# Notebook: a helical binder at the phenylalanine loop of an acylphosphatase

## The site

One phenylalanine stands out on this site: a large aromatic side chain on a loop, with an arginine close by and a glycine just before it in the chain. The target is acylphosphatase from Methylococcales, a member of an enzyme family that hydrolyzes acyl phosphates. The binder is a helical miniprotein of 94 residues.

Target sequence: MKQHLKIYISGHVQGVFFRVSTQKKANRFGITGWVRNCADGRVEIDASGEQTDMEEFINWCHQGPNSAQVSHVSTQPLPDAIASRHFKIH

Starting binder sequence: SEELEEIVRRYRRILIALDDAAADAYENGDIERLREVLERLKEVHEEVLEKLDEFESSALALLDKQYEGMIEFVNEVLDELEEEEEEEDEEEDD

Structure prediction before any mutation:
Amino acid sequence: MKQHLKIYISGHVQGVFFRVSTQKKANRFGITGWVRNCADGRVEIDASGEQTDMEEFINWCHQGPNSAQVSHVSTQPLPDAIASRHFKIH
Amino acid sequence: SEELEEIVRRYRRILIALDDAAADAYENGDIERLREVLERLKEVHEEVLEKLDEFESSALALLDKQYEGMIEFVNEVLDELEEEEEEEDEEEDD
């Protein structure tokens, strides 16, 4: 079952290579979409993929790269995904 | 103190900018640009360490760890990309 989620990651999560690490993980799990740094200090992810792969991807988001200190991960479902072939860094 | 807060904000802004530059260079496979980012990270990290000696600050201590981690990550992706370049250069020419 395909899912399309908006994910927000809070904590000390910018300046820690989070976006590159996210892209590498997303590619490993076949997740498409994008990741960006928000002005409010959070990391925002638009993620599409199979349910089981998405569960593993979200589990990783709770940890992030070693330098990150993730305090909260929120997810919210989005309407049907627009087909994307890649995971991009914005 | 207001001085310490300005110092922390400056180094955090620099770190975020270098993270952004590294991400862009990595996506483009731009080894030269990544090396430039690495050298700048090392330079600024030394400045953070000097400020940490001058100011006993948990915010500077966190920045120290973040710069250290970024340097480690950039070294890792440089090794990855340089290994790929070596494989391309292994073609024999007379």

No laboratory test stands behind these notes; the structures and the verdicts on binding were all computed. Whether any of these designs really binds is unknown.

The phenylalanine is Phe17 of the target. In the starting model, the binder's Ala22, Met70, Phe73 and Val77 lay against it. On one side, the binder's Asp19 and Asp20 paired with the target's Arg19; on the other, Leu15 and Met70 met the target's Gly15. Farther along, the binder's Glu27 reached the target's Gln23 and Ile89, and its Glu80 paired with the target's Lys24. Each candidate below was built from the current lead, which at first was this starting design.

## The Gly15 turn

The first candidate carried Leu15Tyr, on helix 1 of the binder. The calculation strongly disfavored it. Leu15 had rested on the target's Gly15, whereas Tyr15 could not be placed reliably at the interface. Tyrosine's larger ring may have been too bulky for this spot. The starting design remained the lead.

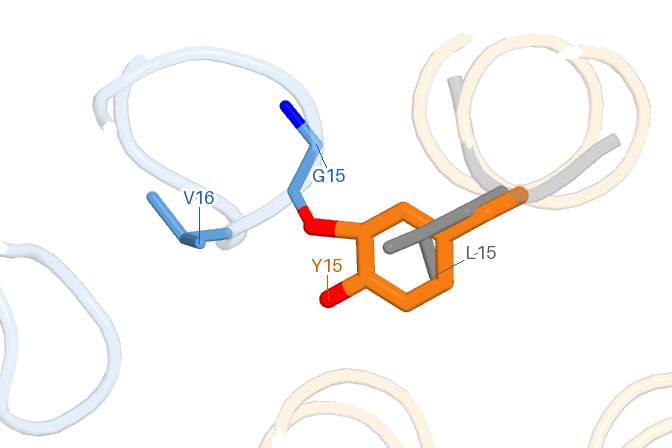
Leu15Tyr in close-up, with the old side chain in gray, the new one in orange and the target's Gly15 and Val16 in blue. The close-ups each come from a single predicted structure, whose polar contacts are dashed; the text counts only contacts that most of the models share.

The next candidate was Asp19Pro, one helical turn further on. Predicted binding was far weaker. Asp19 had touched the target's Gly15, hydrogen-bonded to its backbone and formed a salt bridge with the target's Arg19; the model gave Pro19 no dependable position. Proline lacks the charge for that salt bridge and tends to disrupt helices, which probably explains the result. The lead did not change.

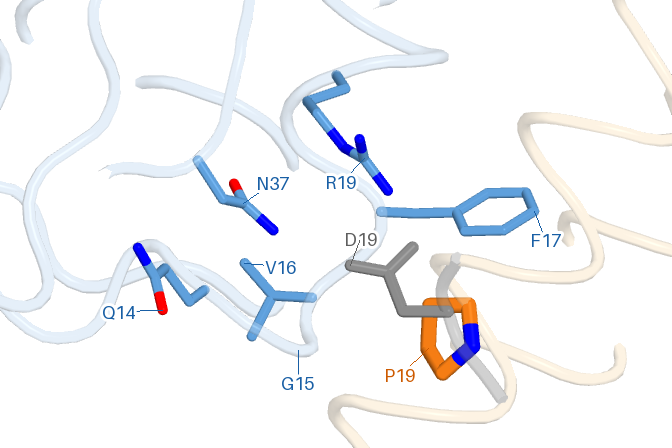
Asp19Pro in close-up, with the target's Gly15, Phe17 and Arg19 among the residues drawn.

Leu15Gln/Lys65Arg paired a swap on helix 1 with one on helix 3. The modelled interface improved, and both swaps were carried forward in a new lead. Gln15 still touched the target's Gly15 and added a side-chain hydrogen bond to its backbone, which leucine cannot make. Lys65 had only come near the target's Ser67, and Arg65 held no lasting contact. Elsewhere, the binder's Asp19 and Leu41 came to rest on Phe17 and its Tyr26 on Lys24, while Val77 left Phe17. The new hydrogen bond is a plausible reason for the gain, but the two swaps were not separated.

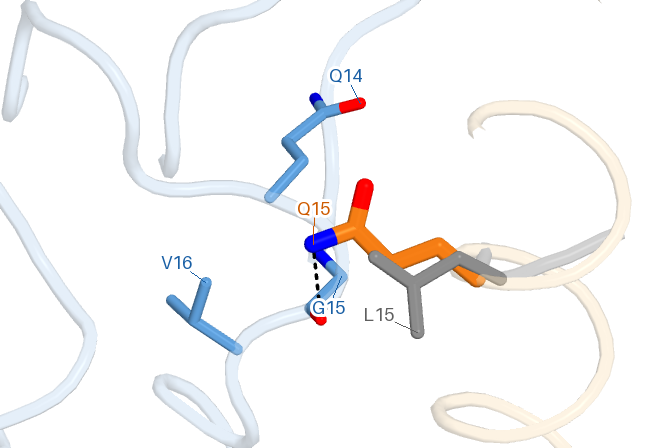
Leu15Gln in close-up, with the target's Gln14, Gly15 and Val16.

## The Phe17 surface

Ala22Glu/Phe73Tyr changed two binder residues that faced Phe17. This pair was strongly disfavored by the calculation. Glu22 touched the target's Phe17 and Val20, and Tyr73 kept those same two neighbors but lost Ser21. The binder's Glu27 also lost its hydrogen bond to the backbone of Ile89. A charged side chain suits a greasy aromatic surface poorly, so Glu22 may have been costly, though the pair leaves the blame unassigned. The lead stood.

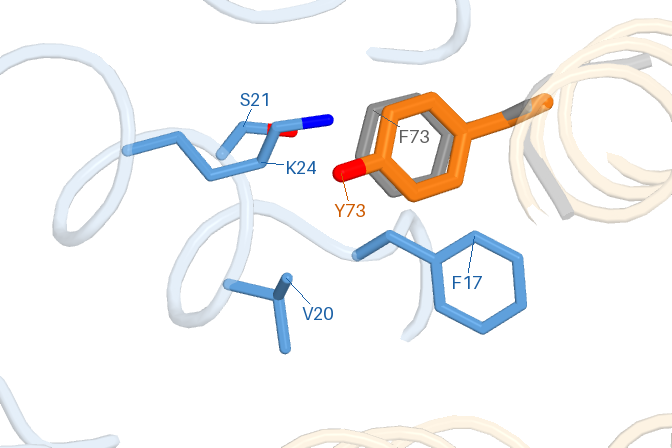
Phe73Tyr in close-up, with the target's Phe17, Val20, Ser21 and Lys24.

Gln66Met, on helix 3, came next. Predicted binding was essentially unchanged. Both the old glutamine and the new methionine lay against the target's Val16. The two side chains are similar in length, and the contact seems to accept either. The swap was not carried forward.

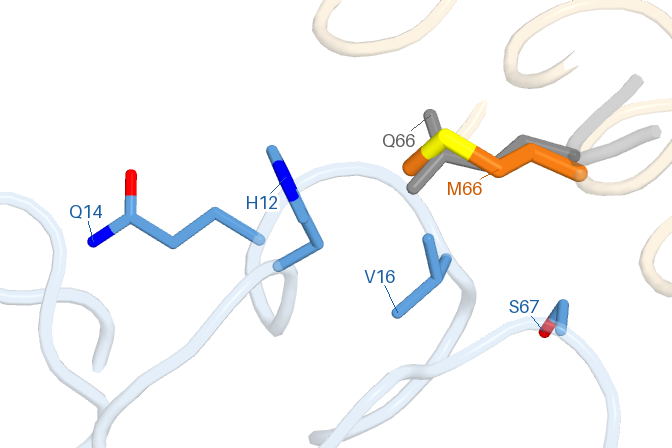
Gln66Met in close-up, with the target's His12, Gln14, Val16 and Ser67.

## The Arg19 and Ile89 sides

Asp20Ser was a single swap on helix 1. Predicted affinity decreased. Asp20 had formed a salt bridge with the target's Arg19; Ser20 offered that arginine a hydrogen bond instead. Losing a negative charge opposite a positive one is the likely reason. Asp20 stayed in the lead.

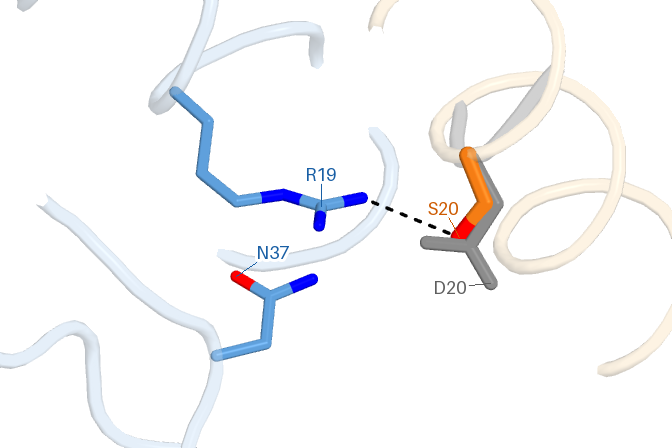
Asp20Ser in close-up, with the target's Arg19 and Asn37.

Glu27Trp/Gln66Ser altered helix 1 and helix 3 together. Predicted binding was weaker. Glu27 had hydrogen-bonded to the target's Gln23 and to the backbone of Ile89; Trp27 left both and lay against Lys88. Ser66 gave up Val16 for a hydrogen bond to the backbone of Ser67. The binder's Arg12 gained contact with the target's His12 and the backbone of Gln14, but Gln15 lost its hydrogen bond to Gly15 and Ile16 its contact with Gln14. Tryptophan's bulk may have been hard to accommodate, yet either swap could be responsible. Neither was kept.

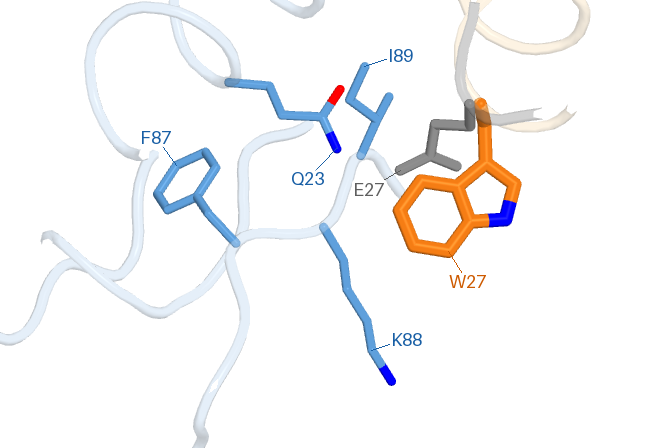
Glu27Trp in close-up, with the target's Gln23, Phe87, Lys88 and Ile89.

Asp19Gln/Glu27Met removed two negative charges from helix 1. The calculation showed no real change in predicted binding. Gln19 lost the salt bridge with the target's Arg19 but still touched Gly15 and Phe17 and hydrogen-bonded to the backbone of Val16 and Phe17. Met27 came only near Ile89. The binder's Tyr26 gained a hydrogen bond to Lys24, while its Ile16, Ala23 and Leu41 lost contacts with Gln14, Ile89 and Phe17 respectively. Glutamine's polar links to the loop may have offset the missing charge. The lead was left as it was.

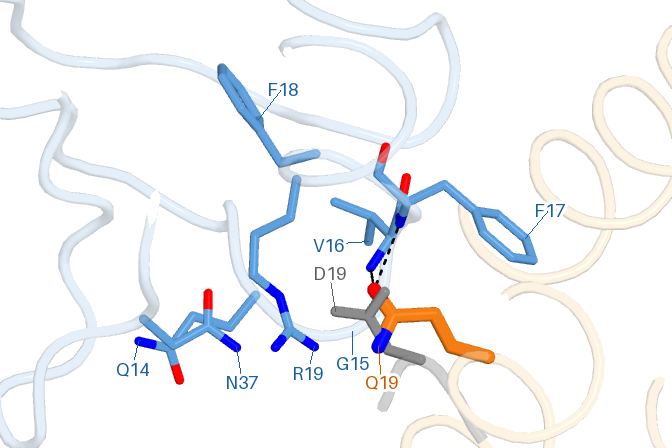
Asp19Gln in close-up, with the target's Gly15, Val16, Phe17 and Arg19 among the residues drawn.

Ala23Arg/Gln66Glu introduced a positive charge on helix 1 and a negative one on helix 3. Predicted binding was greatly reduced. Ala23 had touched the target's Ile89 and Gln66 its Val16, but neither new side chain settled into a trustworthy position. Arg23 would have brought positive charge toward the target's Arg19, a possible cause, though Glu66 cannot be ruled out. Both swaps were dropped.

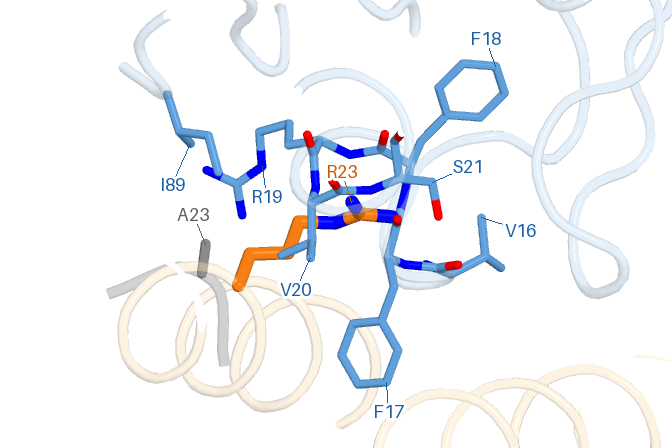
Ala23Arg in close-up, laid onto the earlier design's pose, with the target's Phe17, Arg19, Val20 and Ile89 among the residues drawn.

Asp19Glu/Ala22Asp again changed two positions on helix 1. The modelled interface deteriorated badly. Glu19 kept the salt bridge with the target's Arg19 and its contacts with Gly15 and Phe17, and even added a hydrogen bond to the backbone of Phe18. Asp22 still touched Phe17, and the binder's Ile16 lost Gln14. Since Glu19 held so much, the new charge beside Phe17 is the more plausible problem, but the two swaps were never tested apart. The lead did not move.

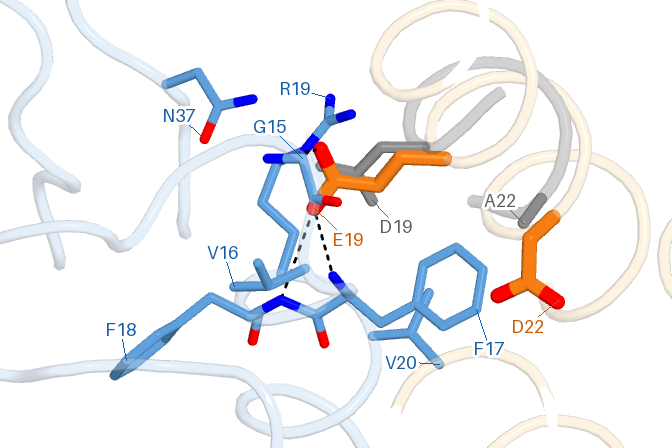
Asp19Glu/Ala22Asp in close-up, with the target's Gly15, Phe17, Phe18 and Arg19 among the residues drawn.

## From Val16 across to Ile89

Met70Leu sat on helix 3. Predicted affinity was essentially unchanged. Met70 had touched the target's Gly15, Val16 and Phe17, and its backbone had hydrogen-bonded to Ser67; Leu70 kept only Val16 and Phe17. The binder's Leu62 and Gln66 also lost His12 and Val16, while Tyr26 gained Gln23. Both side chains are nonpolar, which suits Phe17 in either case. Met70 was retained.

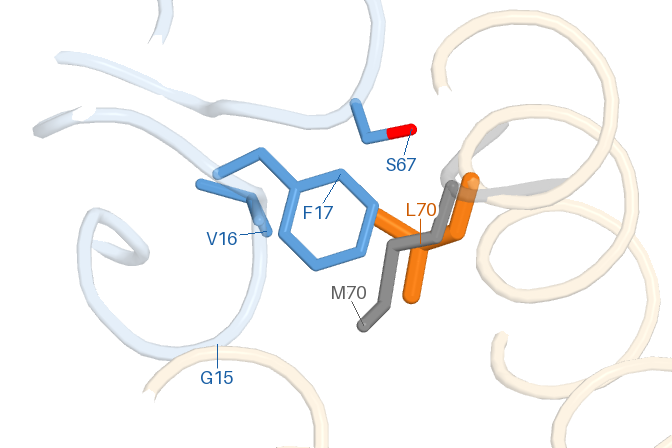
Met70Leu in close-up, with the target's Gly15, Val16, Phe17 and Ser67.

Glu27Met was then tried by itself. Predicted binding was again unchanged. Met27 still rested on the target's Ile89 but made neither of Glu27's hydrogen bonds, to Gln23 and to the backbone of Ile89. Those bonds therefore seem to matter little in the model, perhaps because methionine's greasy contact makes up for them. Glu27 stayed.

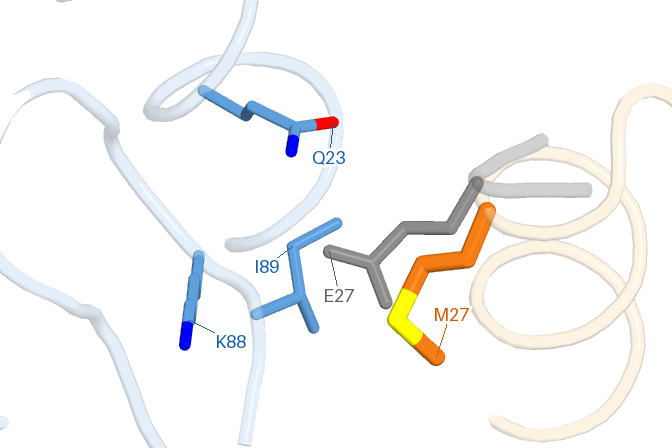
Glu27Met in close-up, with the target's Gln23, Lys88 and Ile89.

Ala23Val added a little nonpolar bulk to helix 1. The calculation favored it, and Val23 joined Gln15 and Arg65 in the new lead. Ala23 had touched only the target's Ile89; Val23 also reached Arg19 and Val20. In exchange, the binder's Asp19 lost a hydrogen bond to the backbone of Phe17, and Glu27 lost those to Gln23 and the backbone of Ile89. Valine's larger greasy surface probably outweighed these losses.

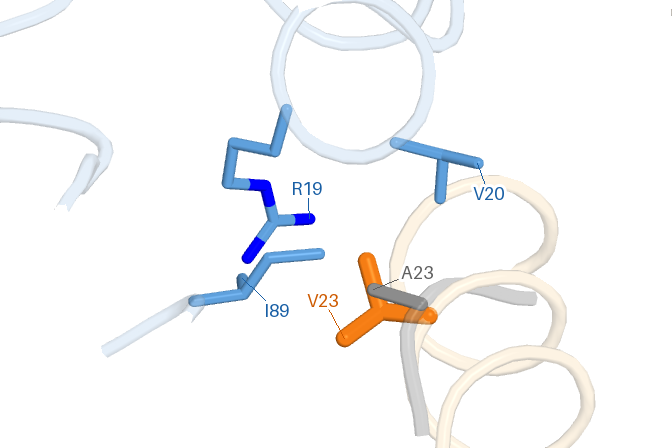
Ala23Val in close-up, with the target's Arg19, Val20 and Ile89.

## The turn, the Phe17 surface and the outer helix

Gln15His returned to the Gly15 turn. It was strongly disfavored by the calculation. Yet His15 kept both the contact with the target's Gly15 and the hydrogen bond to its backbone, and the binder's Asp19 gained a hydrogen bond to the backbone of Val16. The contacts do not explain the drop. Gln15 remained.

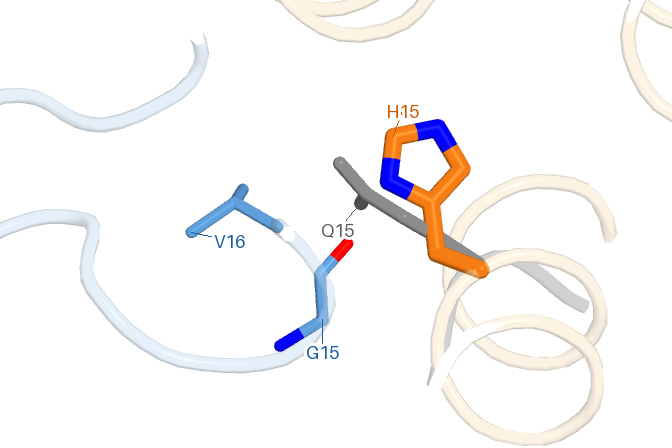
Gln15His in close-up, with the target's Gly15 and Val16.

Leu41Met was a swap on helix 2. Predicted binding stayed level. Leucine and methionine both rested on the target's Phe17, as nonpolar side chains of similar size might be expected to. Around them, the binder's Val23 traded Arg19 for Phe17, Gln66 gained contact and a hydrogen bond with Ser67, Tyr26 lost Lys24, and Met70 lost Val16. Leu41 was kept.

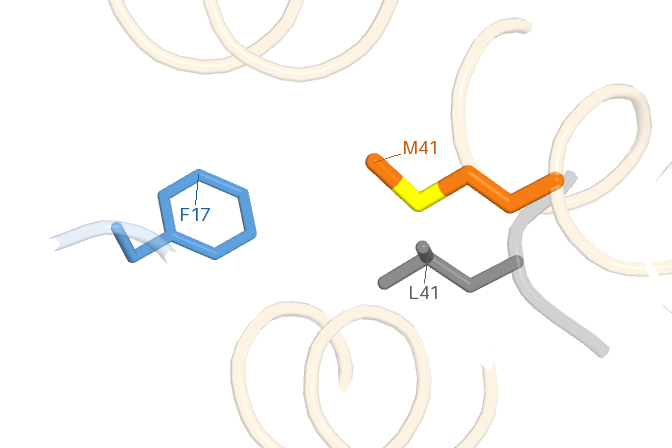
Leu41Met in close-up, with the target's Phe17.

Ala22Val placed a larger nonpolar side chain against Phe17. Predicted binding was stronger, and Val22 entered the lead alongside Gln15, Arg65 and Val23. Both alanine and valine touched Phe17, but valine offers it more greasy surface, a likely source of the gain. The binder's Asp19 also formed hydrogen bonds to the backbone of Val16 and Phe17, and Gln66 one to the backbone of Ser67, while Phe73 lost Lys24.

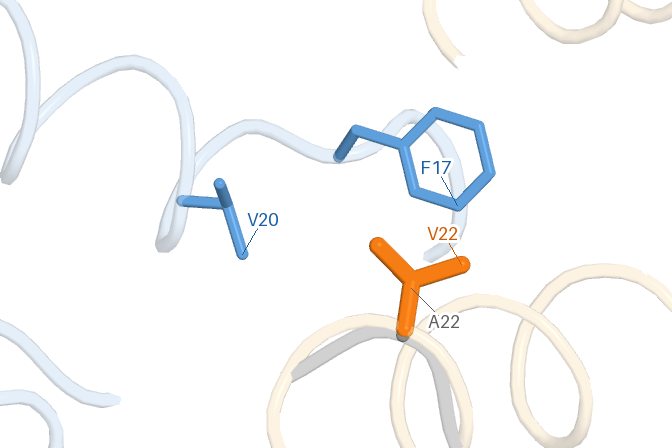
Ala22Val in close-up, with the target's Phe17 and Val20.

Leu18Trp enlarged a helix 1 residue at the margin of the interface. Predicted affinity decreased. Both side chains came no more than near the target's Phe17, but the hydrogen bonds from Asp19 to Val16 and Phe17, and from Gln66 to Ser67, disappeared. Tryptophan's bulk may have disturbed the neighboring fit. Leu18 stayed.

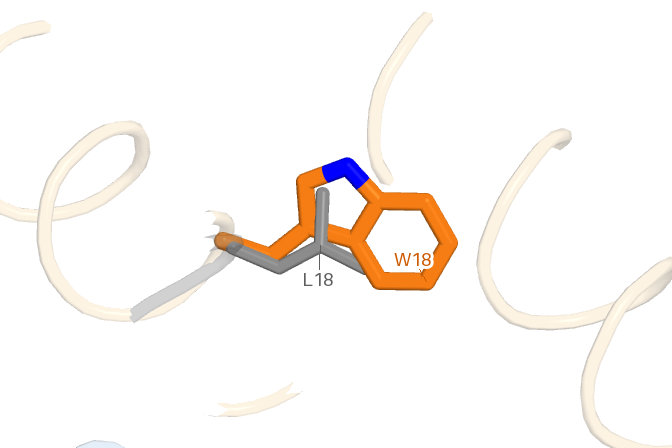
Leu18Trp in close-up, with no target residue near enough to be drawn.

Glu32Ala lay on helix 2. Predicted binding was unchanged. Neither side chain held a lasting contact with the target, which fits the flat result. The lead kept Glu32.

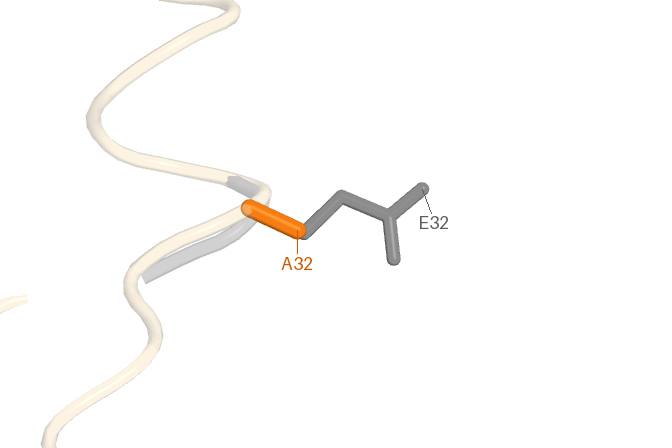
Glu32Ala in close-up, with no target residue near enough to be drawn.

## The resulting design

The overall best was the Ala22Val candidate, which differs from the start by Leu15Gln/Ala22Val/Ala23Val/Lys65Arg. Its predicted binding was far stronger than that of the starting design, and its modelled interface was confident.

Final binder sequence: SEELEEIVRRYRRIQIALDDAVVDAYENGDIERLREVLERLKEVHEEVLEKLDEFESSALALLDRQYEGMIEFVNEVLDELEEEEEEEDEEEDD

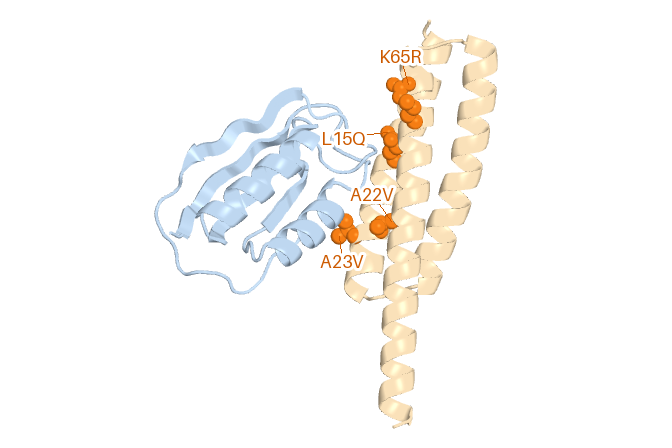
The whole final complex, with the target in pale blue, the binder in pale orange and the side chains that differ from the start as orange spheres.

## What this target wants from a binder

The predictions favor a nonpolar cluster around the target's Phe17. Binder position 22 did better with valine than with alanine, and both candidates with an acidic residue there fared much worse, though each carried a second swap. Positions 41 and 70 accepted leucine or methionine equally. Phe73 also belongs to this cluster; tyrosine there was tried only beside Glu22, so its own effect is unknown.

Next to the cluster, position 23 favored valine, which reached the target's Arg19, Val20 and Ile89. Arginine there is best avoided, with the caution that it was tested only alongside Glu66. At position 20, aspartate was favored over serine opposite Arg19. Position 19 needs a side chain that can hydrogen-bond to the loop backbone, and proline should be avoided. Its negative charge was not clearly essential, since glutamine held level when paired with Met27.

At the Gly15 turn, the predictions favor glutamine at position 15, although its gain came together with Arg65, and they speak against tyrosine and histidine. Position 27 tolerated methionine, while position 66 tolerated methionine in place of glutamine. Tryptophan at position 18 is also best avoided, a reminder that a bulky residue at the margin can be costly even where it scarcely meets the target.